# Designing a minibinder against a DUF5675 family protein

The target is a DUF5675 family protein from Flavobacteriaceae.

Target sequence: MKKNCPEVRMHRYNQDRNQTLSSAVIINPIRQLVYSSVMLERGWRNNENRVSCLPIGIYPLVLEYSPAFKMDLWEIKESGHRSECKFHAANFWKQLNGCVAPGRRPRDLDNDGYLDVTDSKKTLADFHKALSGYTEAVLVITGEPGIN

Starting binder: DEKKEKLFDILTDFLLEKLDIVYFKEGNKGPRKAVIKKLKELVEELEKNGWIPKEVHKEYEKLIKEGEKLN

Predicted structure:
């Protein structure tokens, strides 16, 4: 798989009505596992824009400038009717409107009964570092853990 | 070689599919101890073959050690 893009693989292991948690890794084009984290998403809401996590599947990732965040962010492309699904920092599930937040550990940070993630800002920096030198990647989302 | 590529895929798939056990605190949830042992062996195999950087290896060791303490 030489000269291919890096792969971001997310495997969903926990999901309820409000949040989804995945184990995630990045594999570079020379088959090295260069990153690991948890990923936080919203729960499944019938793929509705801005309120649902994305369907399982394979998506292009592209590094694009985000005026809202004033930085380059990895955007998930070819998502059909969905708009602006990106990887960005967020510790709490409520802060995600169809985006994905990397984090270190699952934790119910605000005691609302739904898991969040810790250290998202630092983990996002690690995510960007692992993809350094690339502007394109592939996202693979797997796992159907069922709704709790 | 093709055999090494298959081994890498098997190890990474197992890692992705089973790593959640280190986050999940459950008393009588089946073979937790055995899965953690296999995760340790898997991470060492990835490192032995040069498939995981030292920094990522250290994060997995830390994660697995913390997961062992959940009861």
């Amino acid at each position: 798989m030489k000269k291919n893009c890096p792969e971001v693989r997310m495997h969903r292991y926990n999901q309820d009505r409000n949040q989804t948690l995945s184990s995630a890794v990045i594999i570079n084009p020379i088959r090295q596992l260069v990153y690991s984290s948890v990923m936080l998403e919203r729960g499944w809401r019938n793929n509705e824009n801005r309120v649902s996590c994305l369907p399982i599947g394979i998506y292009p990732l592209v590094l694009e400038y985000s005026p809202a965040f004033k930085m380059d962010l990895w955007e998930i492309k070819e998502s059909g009717h969905r708009s602006e699904c990106k990887f960005h920092a967020a510790n709490f599930w409520k802060q995600l409107n169809g985006c994905v937040a990397p984090g270190r550990r699952p934790r119910d940070l605000d005691n609302d009964g739904y898991l969040d993630v810790t250290d998202s800002k630092k983990t996002l920096a690690d995510f960007h570092k692992a993809l350094s030198g690339y502007t394109e990647a592939v996202l693979v989302i797997t796992g159907e853990p069922g709704i709790n | 070689d093709e055999k090494k590529e298959k081994l890498f895929d098997i190890l990474t798939d197992f890692l992705l599919e089973k790593l959640d056990i280190v986050y999940f605190k459950e008393g009588n949830k089946g073979p937790r101890k055995a899965v953690i042992k296999k995760l340790k062996e898997l991470v060492e195999e990835l490192e032995k073959n040069g498939w995981i950087p030292k920094e990522v290896h250290k994060e997995y060791e830390k994660l697995i050690k913390e997961g062992e303490k959940l009861n």

All structures and binding outcomes here are computed predictions, with no experiment behind them.

## Helix 1 and the helix 3 flank

Problem: Does predicted binding go down after the binder substitution E5D?

Solution: Yes, it drops sharply. Binder E5, early in helix 1, lies against target R31 and forms a salt bridge with it, whereas the mutant cannot be placed reliably. Aspartate keeps the charge but is one carbon shorter, so reach may matter.

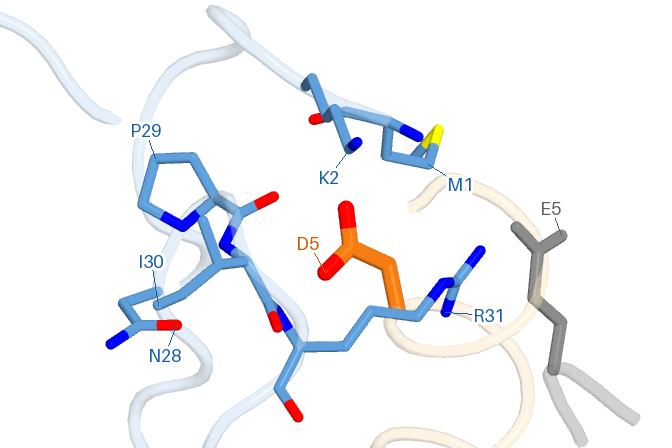
E5D overlaid on the earlier pose near target I30 and R31, with the old side chain gray, the new one orange and target residues blue. Throughout, dashed lines are the polar contacts of just the one model drawn; the text counts only contacts that most of the models share.

Problem: Would the E5Y, L63F, E66L mutant be expected to bind better or worse than the current lead, still the starting design?

Solution: Much worse, with no dependable modelled pose. Binder E5 and E66 form salt bridges with target R31 and R105 respectively, and binder L63 grazes that R105. Removing both acids plausibly hurts, but the three effects cannot be separated.

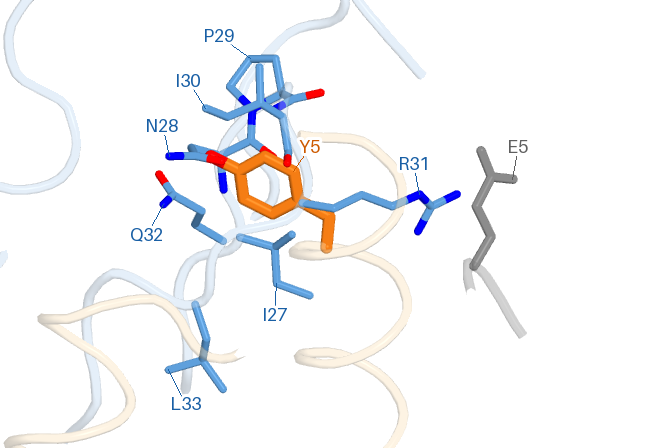
E5Y overlaid on the earlier pose near target I27, R31 and Q32.

## The loop and helix 1

Problem: Does W51F outperform the current lead in predicted binding?

Solution: Yes, it does, and F51 is carried forward. Either residue at this loop position makes a backbone hydrogen bond with target L33, which now also meets binder F8. The smaller ring may let neighbouring groups settle closer.

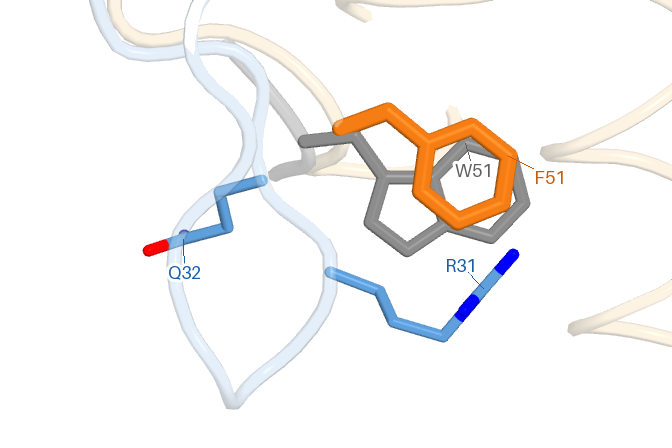
W51F beside target R31 and Q32.

Problem: What does Y23V do to the modelled strength of the complex?

Solution: It weakens it greatly. Binder Y23, in helix 1, rests against target Y13, V38 and P106, while the mutant finds no convincing placement. A short, branched valine probably cannot cover the surface that the ring spans.

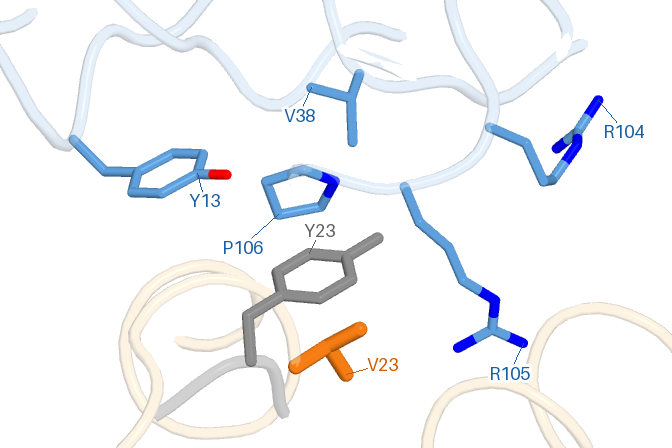
Y23V overlaid on the earlier pose near target Y13, V38 and P106.

Problem: Explain what T12Y, G50Q and V56T together do to binding.

Solution: They severely impair predicted binding, leaving the pose uncertain. In the current lead, T12 skims target R9, I27 and L33, binder G50 brushes target Q32, and binder V56 sits against target V34. Crowding at 12, lost loop flexibility at 50 or added polarity at 56 could each contribute.

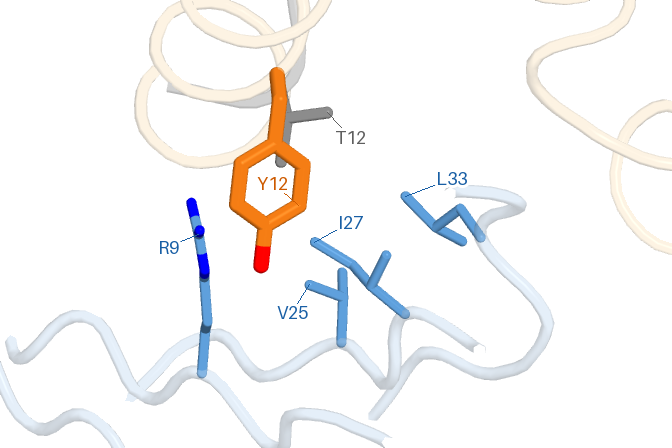
T12Y among target R9, V25, I27 and L33.

## Along helix 1

Problem: After F24M, does predicted binding fall?

Solution: No, it rises, and M24 joins F51 in the current lead. Binder F24 has no lasting target contact, but methionine reaches target Y13, perhaps because its flexible chain adapts to the ring. The gain comes despite binder F8 losing touch with target Q32.

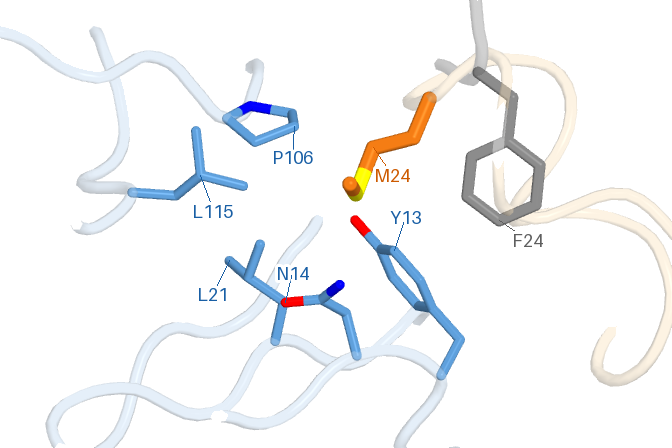
F24M near target Y13, L21 and P106.

Problem: Would V22I bind better or worse than the current lead?

Solution: It is predicted to bind far worse. Binder V22 only grazes target R105. Isoleucine gains a backbone hydrogen bond there, while binder L46, in helix 2, parts from target L33. These changes do not readily explain so large a drop.

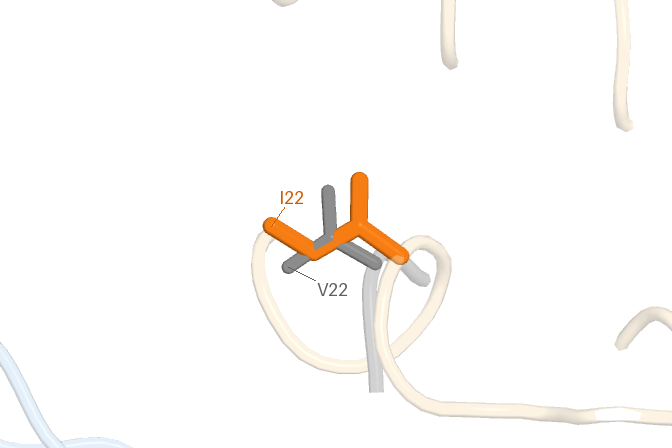
V22I, with no target residue near enough to draw.

Problem: Does F8R outperform the current lead?

Solution: No, its computed binding falls well short. Binder F8 covers target I27, R31 and L33. Arginine retains only the R31 contact and brings two positive charges together, so repulsion and lost hydrophobic packing are likely costs. Binder L46 also leaves target L33, though binder L16 gains a backbone hydrogen bond to target S23.

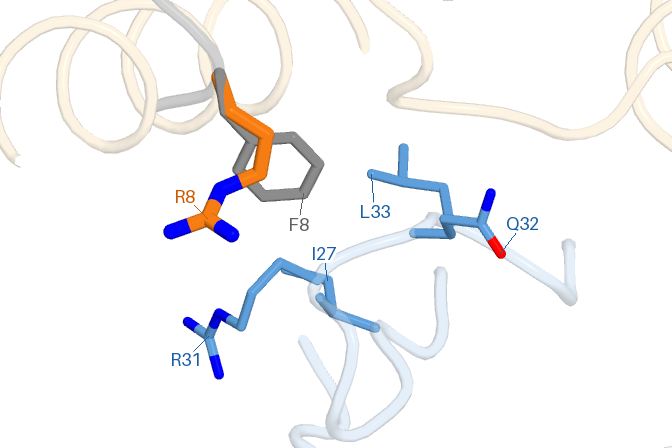
F8R beside target I27, R31 and L33.

Problem: What do F8L, D9G and L19N do to the strength of the complex?

Solution: They weaken it markedly in the prediction, and no trustworthy pose emerges. The substitutions remove the ring against target I27, R31 and L33, the acid paired with that R31, and the leucine against target S23. Glycine may also loosen the helix, but no single cause is isolated.

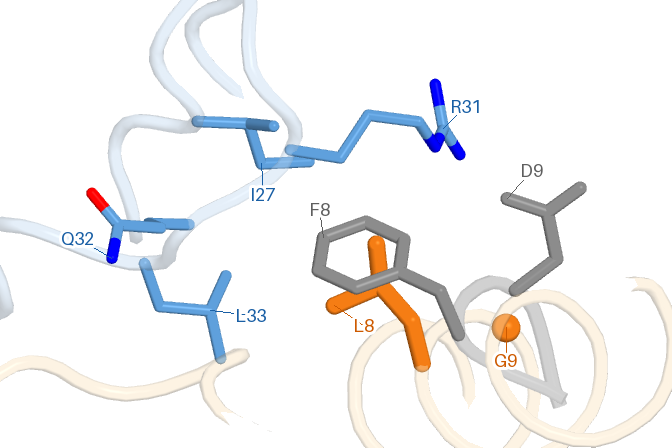
F8L and D9G overlaid on the earlier pose near target I27, R31 and L33.

Problem: Explain how Y23H affects binding.

Solution: It strongly impairs predicted binding. Histidine keeps tyrosine's contacts with target V38 and P106 and adds target Y13, while binder L46 loses target L33. The local contacts do not explain the result, though a smaller, more polar ring may suit this largely hydrophobic patch less well.

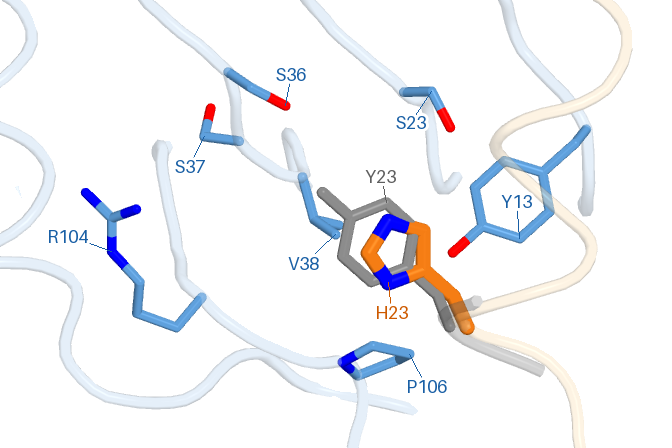
Y23H near target Y13, V38 and P106.

Problem: Does predicted binding decline with D13A, L19T and Y23H combined?

Solution: Yes, steeply, and the binder's placement becomes unreliable. Alanine cannot keep binder D13's salt bridge to target R9, and the other substitutions alter residues lying against target S23, V38 and P106. Y23H is already damaging alone, so the salt bridge's importance remains unclear.

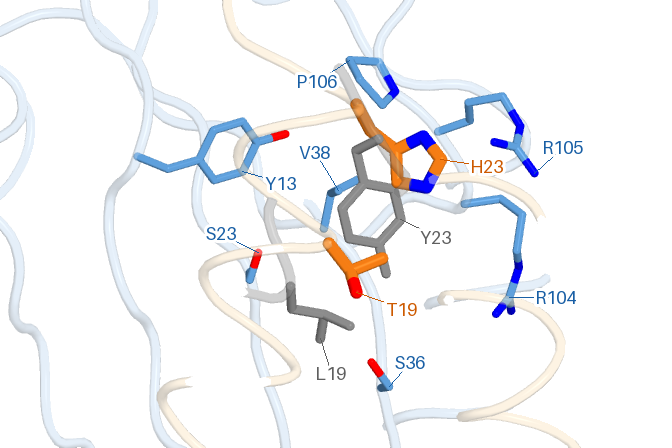
Y23H and L19T overlaid on the earlier pose near target S23, V38 and P106.

## The loop and the helices

Problem: Would the K25Q, P53V, H57K mutant bind better or worse than the current lead?

Solution: Better, by prediction, and all three substitutions are kept. Binder P53 touches target Q32. Valine preserves this, adds target V34 and forms a backbone hydrogen bond with target L33, plausibly using the amide hydrogen that proline lacks. Binder positions 25 and 57 have no persistent target contact before or after, but V53 is not tested alone and cannot take sole credit.

Elsewhere, binder D20 gains hydrogen bonds to target H11 and S23, and binder F8 regains target Q32. Binder L16 and I52 give up some packing.

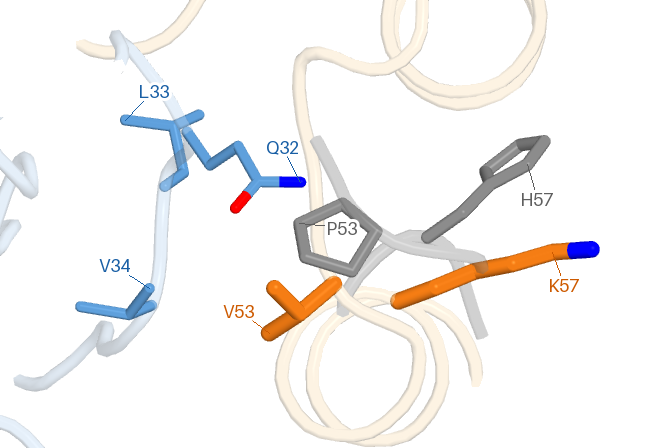
P53V and H57K with target Q32, L33 and V34.

## Helix 1 around target S23 and P106

Problem: Does D20N outperform the current lead?

Solution: No, its predicted binding is much poorer. Binder D20 hydrogen-bonds to target H11 and S23 and leans on target Y13. Asparagine keeps the last two partners but loses H11, and binder F51 loses its backbone bond to target L33. Despite a new salt bridge from binder D9 to target R9, the neutral amide seems a poor replacement for the carboxylate.

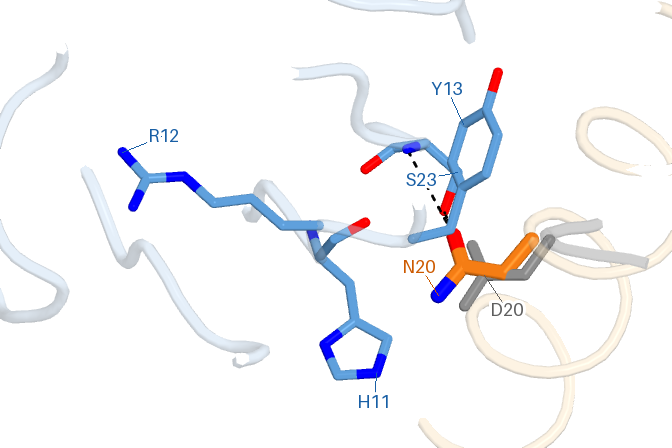
D20N beside target H11, Y13 and S23.

Problem: What does Y23H do to the strength of the complex now that the current lead carries Q25, V53 and K57?

Solution: It again weakens the modelled complex greatly. Histidine still meets target Y13, S23 and V38, even hydrogen-bonding to the serine, but leaves target P106. Since the earlier Y23H mutant keeps that contact and also fares badly, ring size or polarity is the more consistent explanation.

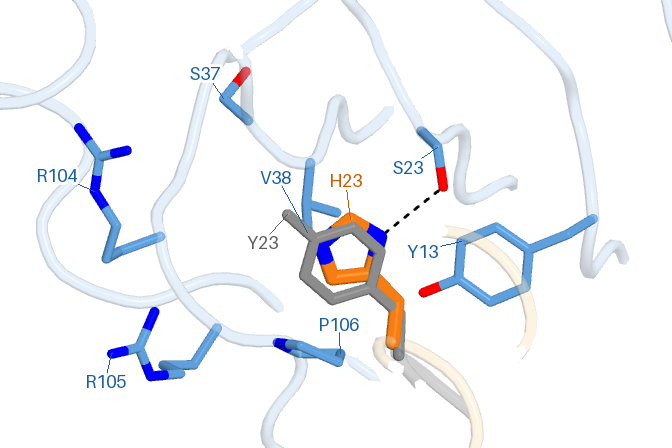
Y23H among target Y13, S23, V38 and P106.

Problem: Explain what L19T alone does to binding.

Solution: It heavily impairs predicted binding, with no well-defined pose. Binder L19 only brushes target S23 and S36, so its contacts explain little. Polar, β-branched threonine may disturb helix 1 or the binder's own core.

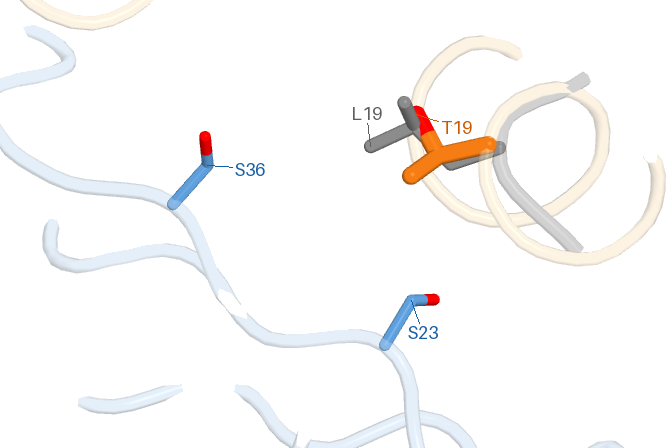
L19T near target S23 and S36.

Problem: Is binding expected to go down after E26S?

Solution: Yes, substantially. Binder E26 lies against target P106 and forms a salt bridge with target R107, whereas serine offers only a backbone hydrogen bond to that arginine. Binder Y23 also loses target P106, suggesting that the long acid helps secure this end of the helix.

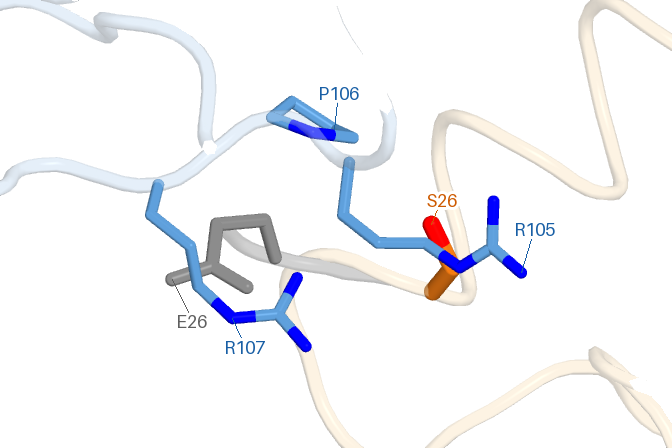
E26S near target R105, P106 and R107, with the old binder overlaid on the new pose.

Problem: Would the F8L, D20N, Y23H mutant bind better or worse than the current lead?

Solution: Far worse, as modelled. Binder L8 keeps target R31 but loses I27, Q32 and L33, and binder H23 loses target P106. Binder F51 and V53 both lose their backbone bonds to target L33. New hydrogen bonds from binder N20 and H23 apparently cannot compensate, and both substitutions are also harmful alone.

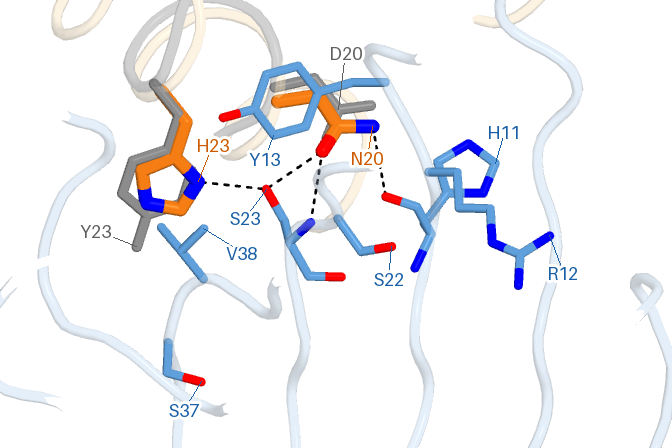
Y23H and D20N near target H11, Y13, S23 and V38.

## What this target wants

The best design carries F24M, K25Q, W51F, P53V and H57K. Its interface is confidently modelled, and it is predicted to bind far better than the start.

Final binder: DEKKEKLFDILTDFLLEKLDIVYMQEGNKGPRKAVIKKLKELVEELEKNGFIVKEVKKEYEKLIKEGEKLN

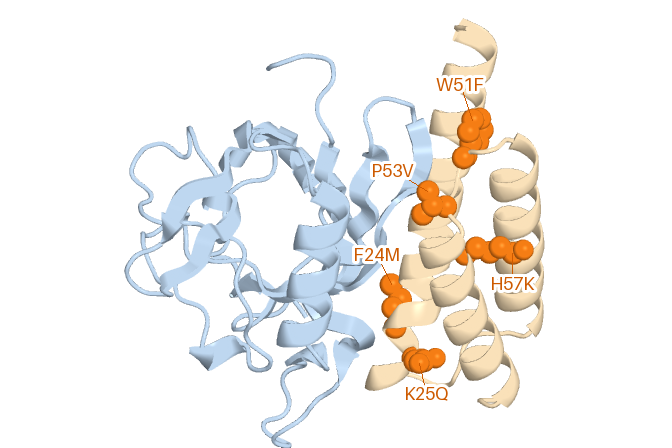
The final complex, with the target pale blue, the binder pale orange and side chains that differ from the start as orange spheres.

The predictions favor hydrophobic side chains along binder helix 1, facing the target's strands: phenylalanine at 8 against target I27 and L33, tyrosine at 23 across target Y13, V38 and P106, and methionine at 24 beside target Y13. In the binder's loop, they favor F51 and, as part of a combined change, V53, both bonded to the backbone of target L33.

They also favor well-placed acids: glutamate at binder position 5 beside target R31, aspartate at 20 for target H11 and S23, and glutamate at 26 for target R107. Binder D9, D13, E59 and E66 pair with target arginines, while binder L16, V56 and Y60 add packing, though none of these is tested alone.

The predictions disfavor shortening binder E5, neutralizing D20 or E26, and replacing Y23 with valine or histidine. They also argue against arginine at binder position 8, next to target R31. Even lightly contacting binder positions call for care, since L19T and V22I each carry a large predicted cost.